User: The target is a bacterial 1-(5-phosphoribosyl)-5-[(5-phosphoribosylamino)methylideneamino] imidazole-4-carboxamide isomerase.

Target sequence: MQILPAIDLKDHKVVRLSQGKMGTAKIYSEDILLVAKRWVDAGATRLHLVDLNGAFEGKPVHFDEVKKLLHSFPSVQFEIGGGIRSIETIKKYFQTGVHFCILGTVALKNPELLKEAVSLFPSKIILGVDAKAGMVATEGWDEVSRLKATSLAKKCESLSLESIIFTDVAKDGMMQGMSLNSIEEMAKASAIPIIASGGFTSLEDIKALKKIKNVKGVIAGKALYEGLVDLKEAIALSA

Starting minibinder: DDRRERLRRRYEDLFRAFRRALYRDLDRLLDEFRRELRRARDRDERRRLIEEYIDRVFREYRIQKYLFYRELFF

Structure prediction before any mutation:
Amino acid sequence: MQILPAIDLKDHKVVRLSQGKMGTAKIYSEDILLVAKRWVDAGATRLHLVDLNGAFEGKPVHFDEVKKLLHSFPSVQFEIGGGIRSIETIKKYFQTGVHFCILGTVALKNPELLKEAVSLFPSKIILGVDAKAGMVATEGWDEVSRLKATSLAKKCESLSLESIIFTDVAKDGMMQGMSLNSIEEMAKASAIPIIASGGFTSLEDIKALKKIKNVKGVIAGKALYEGLVDLKEAIALSA
Amino acid sequence: DDRRERLRRRYEDLFRAFRRALYRDLDRLLDEFRRELRRARDRDERRRLIEEYIDRVFREYRIQKYLFYRELFF
């Protein structure tokens, strides 16, 4: 099982909204290459990139930063999402040497694009699925559909997707850790490997995920940026 | 009870972080808009800059809202 450190790109920096001490909130903003180096030096071999500006503009904003990352860390795999809404954009990313393109909401709104992308780039397209209580959600969980995430996974099973990144939030939305039952249901729903996302905060989460067949990795954000988990130790445990 | 009070304090802390992040970025956008507006050469360019600035403000809010929800949920 792989640990995938997350790197959220906004305005040419790595960003996170961090919870601080009582009455003090923190805005994490650091240099992109410095953050990537930290995770690569700890042993990460695949990094999860999100172009937050691109996601809401509908086109890549951090294309040059992705190129710099690939140049600086040639032995590391990179997956990129955010603002990927055309075959032209997918082709441009793959020409940089990026390893995987993530299609999220666009895949739901344009199934023909998803089919074409996978046909042209078998095993290099990742489907990003956000859910709330197992139901597919969009607009940052503002809109919840009547489509079960497991049903969507089954519908896509014949496509040569590299993986499905699955992020599920419990109905009440409280800080209750990973939605392990929901992850297990997704892992059983199709042969497509699952990358678990959301709620990873401890080494115990790794132990739990390793018991679930068809989970190939976990995205690590909060746990790393807030120092809840040592990445080198997490990678060793996940092997 | 104590659980509800802890959750309320968490919401308030995260919302304060959201507001601080949003206001900082909106101030940057305003400064950029002011510089671009000074260099505008005609009425049509000014109109385009204003419309673009408004669009950027709404996109900034949506990004910060997404970050807030993600931190709240995870």
């Amino acid at each position: 099982m792989q640990i995938l450190p997350a790197i959220d790109l906004k305005d040419h920096k790595v960003v996170r909204l961090s919870q601080g001490k009582m009455g003090t909130a923190k805005i994490y903003s650091e240099d992109i290459l410095l953050v990537a180096k930290r995770w690569v030096d700890a042993g990460a071999t695949r990094l999860h990139l999100v172009d937050l500006n691109g996601a809401f503009e509908g086109k890549p904003v951090h294309f040059d930063e992705v190129k710099k990352l690939l140049h600086s860390f040639p032995s590391v795999q990179f997956e990129i999402g955010g603002g990927i809404r055309s075959i032209e954009t997918i082709k441009k990313y793959f020409q940089t040497g990026v390893h995987f393109c993530i299609l999220g909401t666009v895949a739901l709104k344009n199934p023909e694009l998803l089919k074409e992308a996978v046909s042209l780039f078998p095993s290099k397209i990742i489907l990003g699925v956000d859910a709330k209580a197992g139901m597919v959600a969009t607009e940052g969980w503002d809109e919840v559909s009547r489509l079960k995430a497991t049903s969507l996974a089954k519908k896509c099973e014949s496509l040569s997707l590299e993986s499905i990144i699955f992020t599920d939030v419990a109905k009440d939305g409280m800080m209750q850790g990973m939605s392990l039952n929901s992850i297990e249901e997704m892992a059983k729903a199709s042969a497509i490997p699952i990358i678990a996302s959301g709620g990873f905060t401890s080494l115990e989460d790794i132990k739990a995920l390793k018991k679930i067949k068809n989970v190939k990795g976990v995205i690590a954000g909060k746990a790393l940026y807030e120092g809840l988990v040592d990445l080198k130790e997490a990678i060793a445990l996940s092997a | 009870d104590d659980r509800r009070e802890r959750l309320r304090r968490r919401y308030e802390d995260l919302f304060r972080a959201f507001r601080r992040a949003l206001y900082r970025d909106l101030d940057r956008l305003l400064d950029e808009f002011r510089r671009e507006l000074r260099r505008a050469r005609d009425r049509d360019e000014r109109r385009r800059l204003i419309e673009e600035y408004i669009d950027r403000v709404f996109r900034e809010y949506r990004i910060q809202k997404y970050l807030f929800y993600r931190e709240l949920f995870f």

Advisor: Every structure and effect described here comes from a computed prediction of the interface, not from measurement.

User: Is binding better after R24F/E60K in the binder, or not?

Advisor: It's predicted to be worse. Binder Arg24 rests against target Ile27, whereas Phe24 finds no lasting partner. Binder Glu60 forms a salt bridge with target Lys10; Lys60 pairs with target Asp11 instead, but puts a positive charge beside Lys10. Either the lost packing or that repulsion could be responsible. The starting design remains the reference.

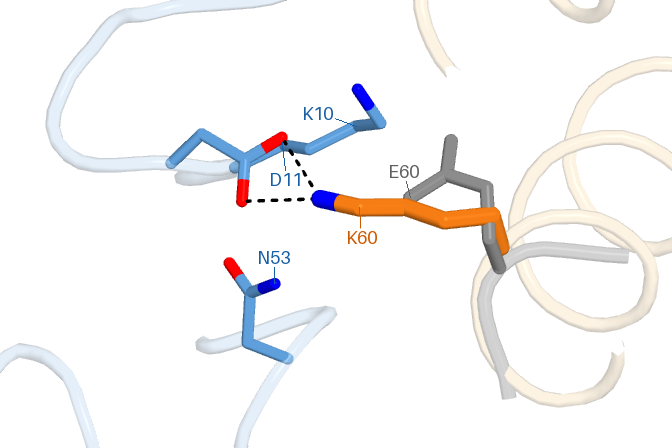
E60K is shown with target Lys10, Asp11 and Asn53, the old side chain in gray, the new one in orange and the target's residues in blue. Each close-up shows one of several predicted models, with close polar atoms joined by dashes; the description keeps to bonds found in a majority of the models.

User: Does R59M/Y66T disrupt the binder's association with the target?

Advisor: Yes, the modelled association is disrupted, so the reference stays. Binder Arg59 touches target Phe56 and Glu57, while Met59 keeps only Glu57. The ring of binder Tyr66 spans target Leu52, Phe56, Gly140 and Trp141, and the shorter threonine misses the last two. Thinner coverage of this aromatic patch is a plausible cause, though the replacements can't be judged separately.

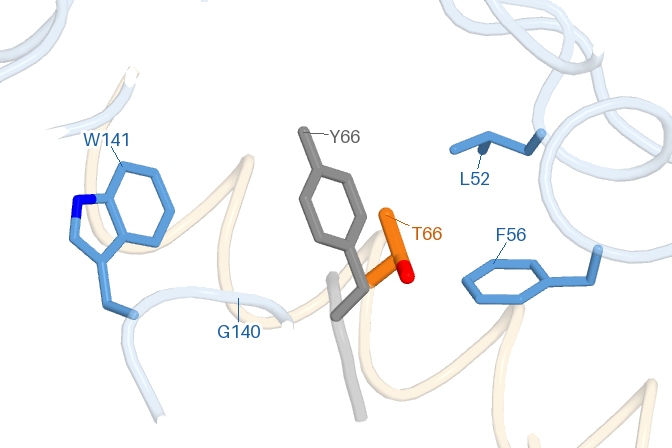
Y66T is shown with target Leu52, Phe56, Gly140 and Trp141.

User: Would R70A tighten or loosen the grip on the target?

Advisor: Loosen it, by prediction. Binder Arg70 makes a salt bridge with target Asp8, despite lying near the positive target Arg16. Alanine gives up that bridge and only grazes Arg16, while binder Glu71 and Phe74 lose their polar links to target Lys222. Reaching Asp8 seems worth the nearby like charge, and the reference keeps Arg70.

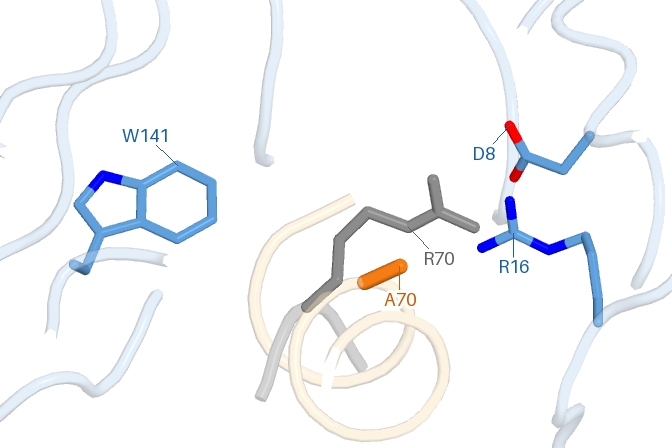
R70A is shown with target Asp8, Arg16 and Trp141.

User: If we make F18Q, do we lose affinity?

Advisor: Yes, predicted affinity falls, and the mutant is dropped. Position 18, in the binder's first helix, only brushes target Leu17 with either side chain, so its direct contacts don't explain the loss. Farther away, binder Phe74 loses touch with target Val169 and Lys222. Perhaps the ring of Phe18 helps hold the binder's helices in position.

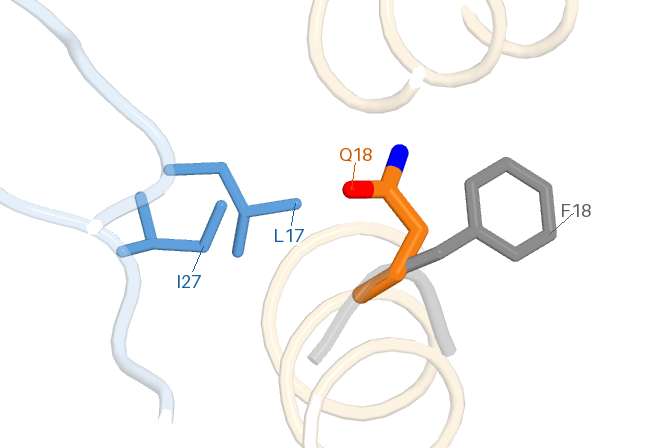
F18Q is shown with target Leu17 and Ile27.

User: Is binding better after F18L/R20Y, or not?

Advisor: It's computed to be worse, leaving the reference as it is. Binder Leu18 has as little contact with target Leu17 as the phenylalanine does. Binder Arg20 donates a hydrogen bond to the backbone of target Ala25, which Tyr20 merely skims. Both mutants lacking Phe18 fare poorly, hinting that its ring matters, but the replacement at position 20 may contribute here.

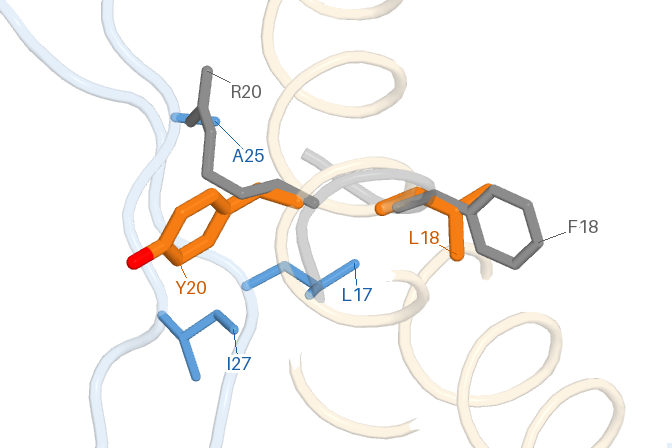
F18L/R20Y is shown with target Leu17, Ala25 and Ile27.

User: Does F74T disrupt association with the target?

Advisor: No, association is predicted to be promoted. Phe74, the binder's last residue, lies against target Trp141, Thr167, Val169 and Gly198. Of these, Thr74 keeps Gly198, and the backbone hydrogen bond to target Lys222 survives. Binder Arg70 also settles against Trp141. A smaller, more polar end may fit this site more comfortably, even with less packing of its own. This mutant becomes the reference.

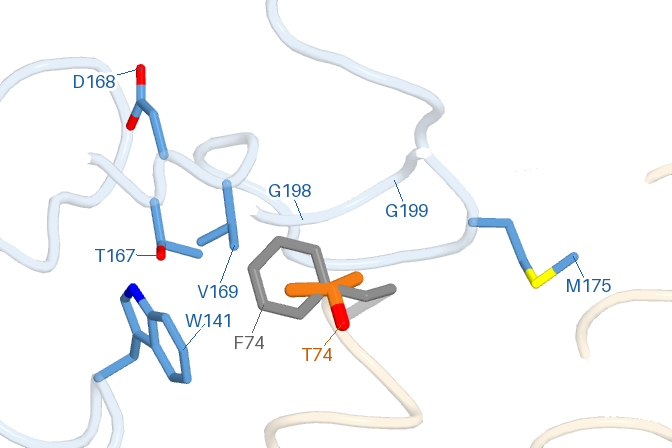
F74T is shown with target residues including Trp141, Thr167, Val169, Gly198 and Gly199.

User: Would L7F/Y69K tighten or loosen the grip?

Advisor: Tighten it, as modelled. In the binder's first helix, Leu7 hardly reaches target Met174, whereas the larger Phe7 covers both Gly173 and Met174. In the second, Tyr69 only grazes target Gly140 and Asp142; Lys69 donates a hydrogen bond to the Gly140 backbone and forms a salt bridge with Asp142. Binder Phe73 loses contact with target Trp141. Both replacements look chemically apt, but neither can take the credit alone. Both join the reference.

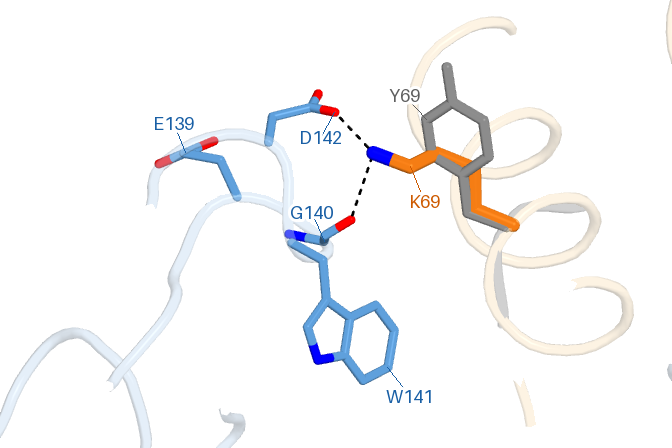
Y69K is shown with target Glu139, Gly140, Trp141 and Asp142.

User: If we make R20E, do we lose affinity?

Advisor: No, predicted affinity is about the same. Binder Glu20 loses the arginine's hydrogen bond to the backbone of target Ala25 and has no stable contact of its own, while binder Leu14 picks up target Gln19. That bond appears dispensable, which casts more suspicion on F18L in the earlier pair. With no gain, the reference keeps Arg20.

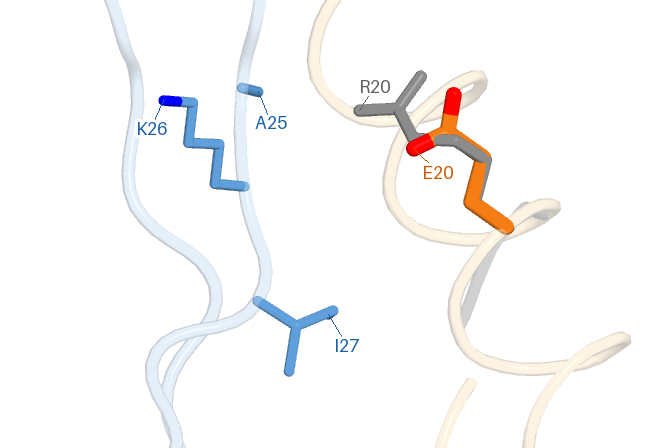
R20E is shown with target Ala25, Lys26 and Ile27.

User: Is binding better after R62K, or not?

Advisor: Not better; computed binding is essentially unchanged. Arginine and lysine at binder position 62 both lean on target Phe56. Each offers a long aliphatic stem with a positive tip, which probably makes them interchangeable here. Arg62 stays.

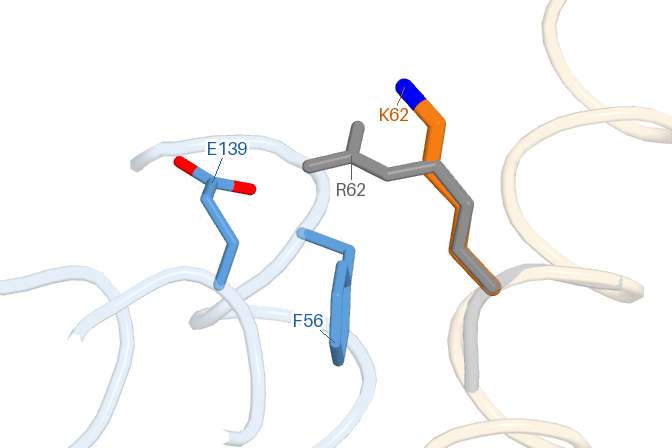
R62K is shown with target Phe56 and Glu139.

User: Does E60S disrupt the association?

Advisor: No, predicted association is largely unaffected. Binder Ser60 gives up the salt bridge to target Lys10, but also removes a negative charge beside target Asp11, so the effects may cancel. New contacts could compensate too, including binder Gln64 with Lys10 and binder Arg59 in a salt bridge with target Glu57. The reference retains Glu60.

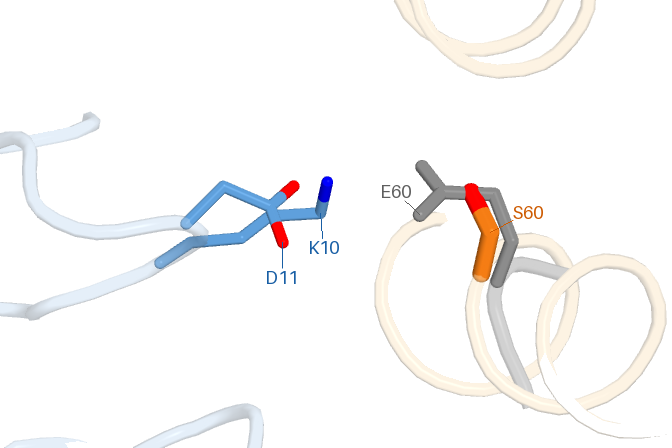
E60S is shown with target Lys10 and Asp11.

User: Would R6W/R59E tighten or loosen the grip?

Advisor: Loosen it greatly, according to the prediction. Binder Arg6 has only a glancing contact with target Gln176, and Trp6 has no consistent partner. Binder Glu59 still lies against target Glu57, but now sets acid beside acid. Elsewhere, binder Arg10 loses its hydrogen bond to target Gln19, and binder Lys65 its salt bridge to target Asp142. Repulsion at position 59 is a likely contributor, although it isn't isolated. Neither replacement is kept.

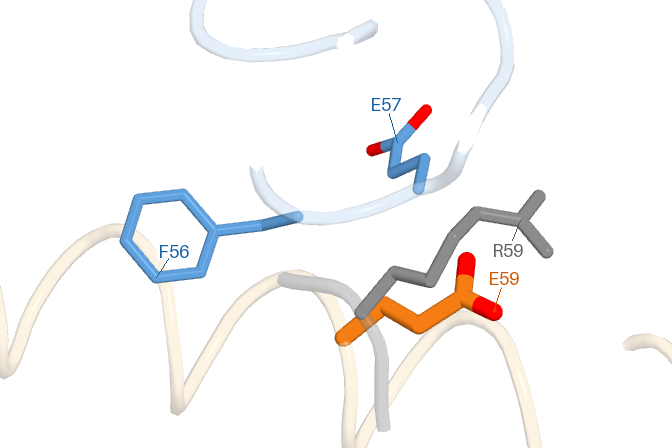
R59E is shown with target Phe56 and Glu57.

User: If we make R6L, do we lose affinity?

Advisor: No, affinity is expected to hold. Binder position 6 trades a faint contact with target Gln176 for an equally faint one with target Met22. Its arginine thus seems unnecessary, pointing toward Glu59 in the previous mutant, though a bulky tryptophan could do harm that leucine doesn't. The reference is unchanged.

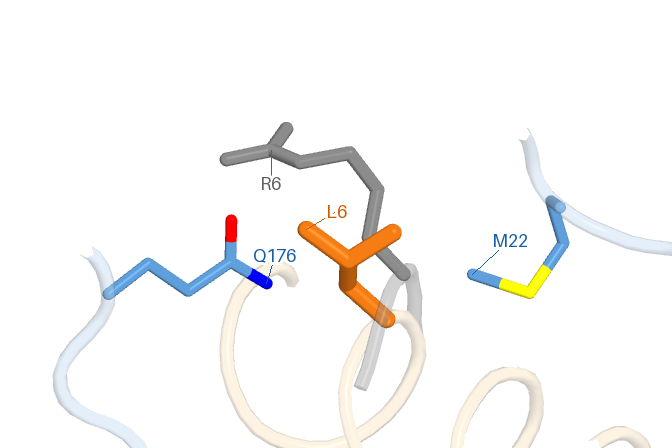
R6L is shown with target Met22 and Gln176.

User: Is binding better after F68I, or not?

Advisor: It's worse in the prediction, so Phe68 stays. Binder Ile68 actually sits against target Leu17, which the phenylalanine scarcely reaches, so the local contact doesn't account for the result. Binder Arg4 does lose target Met174. Exchanging a ring for a beta-branched side chain might disturb the second helix or its packing within the binder.

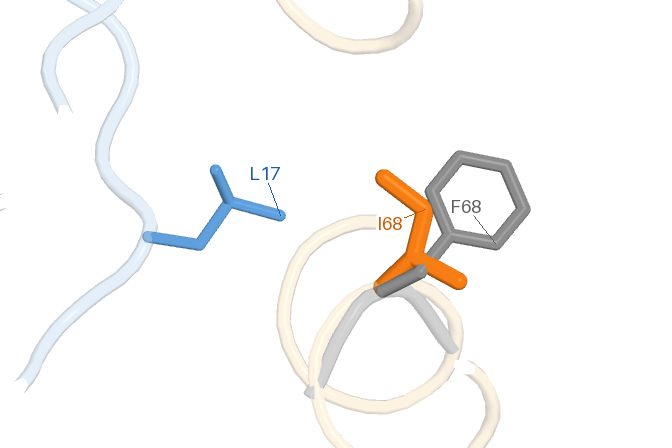
F68I is shown with target Leu17.

User: Does D13L disrupt the binder's association with the target?

Advisor: No, modelled association is much the same. Binder Asp13 forms a hydrogen bond with target Gln19 and touches target Ala25. Leucine can't make that bond, but lies along target Gln19, Gly23 and Thr24. This looks like an even exchange of polar bonding for packing, and the reference keeps Asp13.

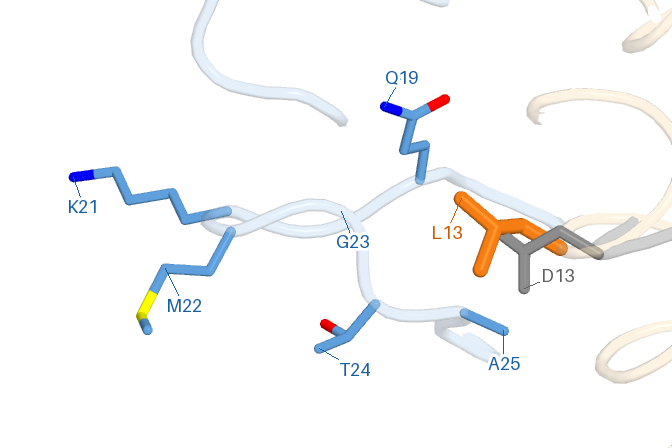
D13L is shown with target residues including Gln19, Gly23, Thr24 and Ala25.

User: Would D55R/F73Y tighten or loosen the grip?

Advisor: Neither, likely, going by the prediction. Binder position 55 makes no sustained target contact with either charge. Binder Tyr73 preserves the ring's contacts with target Val169 and Gly173 and adds target Trp141, while binder Lys69 gains a hydrogen bond to the backbone of target Glu139. The extra contacts bring no evident benefit to the pair, which isn't carried forward.

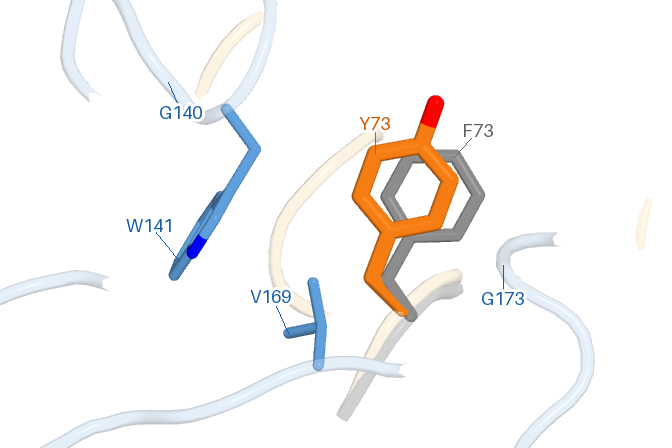
F73Y is shown with target Gly140, Trp141, Val169 and Gly173.

User: Which design comes out best overall?

Advisor: The reference carrying L7F/Y69K/F74T. It is predicted to bind far better than the starting design, and its interface is modelled with confidence.

Final sequence: DDRRERFRRRYEDLFRAFRRALYRDLDRLLDEFRRELRRARDRDERRRLIEEYIDRVFREYRIQKYLFKRELFT

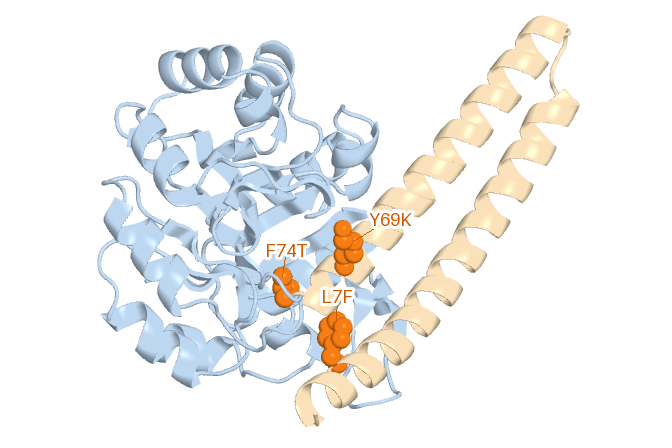
The whole final complex is shown with the target in pale blue, the binder in pale orange and the side chains of L7F/Y69K/F74T as orange spheres.

User: What does this target want from a binder?

Advisor: The predictions favor a second helix that combines long positive side chains with hydrophobic packing. Binder Arg70 pairs with target Asp8, and binder Lys65 and Lys69 with target Asp142. Binder Ile63, Tyr66 and Leu67 cover the patch around target Leu52 and Phe56, while an aromatic ring at binder position 73 meets target Val169 and Gly173. The predictions also prefer threonine to phenylalanine at the binder's end and, at least together with Lys69, a first-helix Phe7 against target Met174.

They argue against trimming binder Arg70 to alanine, and against replacing binder Phe18 or Phe68 just because they touch the target so lightly. An acid at binder position 59, a short side chain at 66 and a lysine at 60 also look unfavorable, though that evidence comes from paired replacements. Binder positions 6, 13, 20, 60 and 62 each tolerate the single replacement tried, without a predicted gain.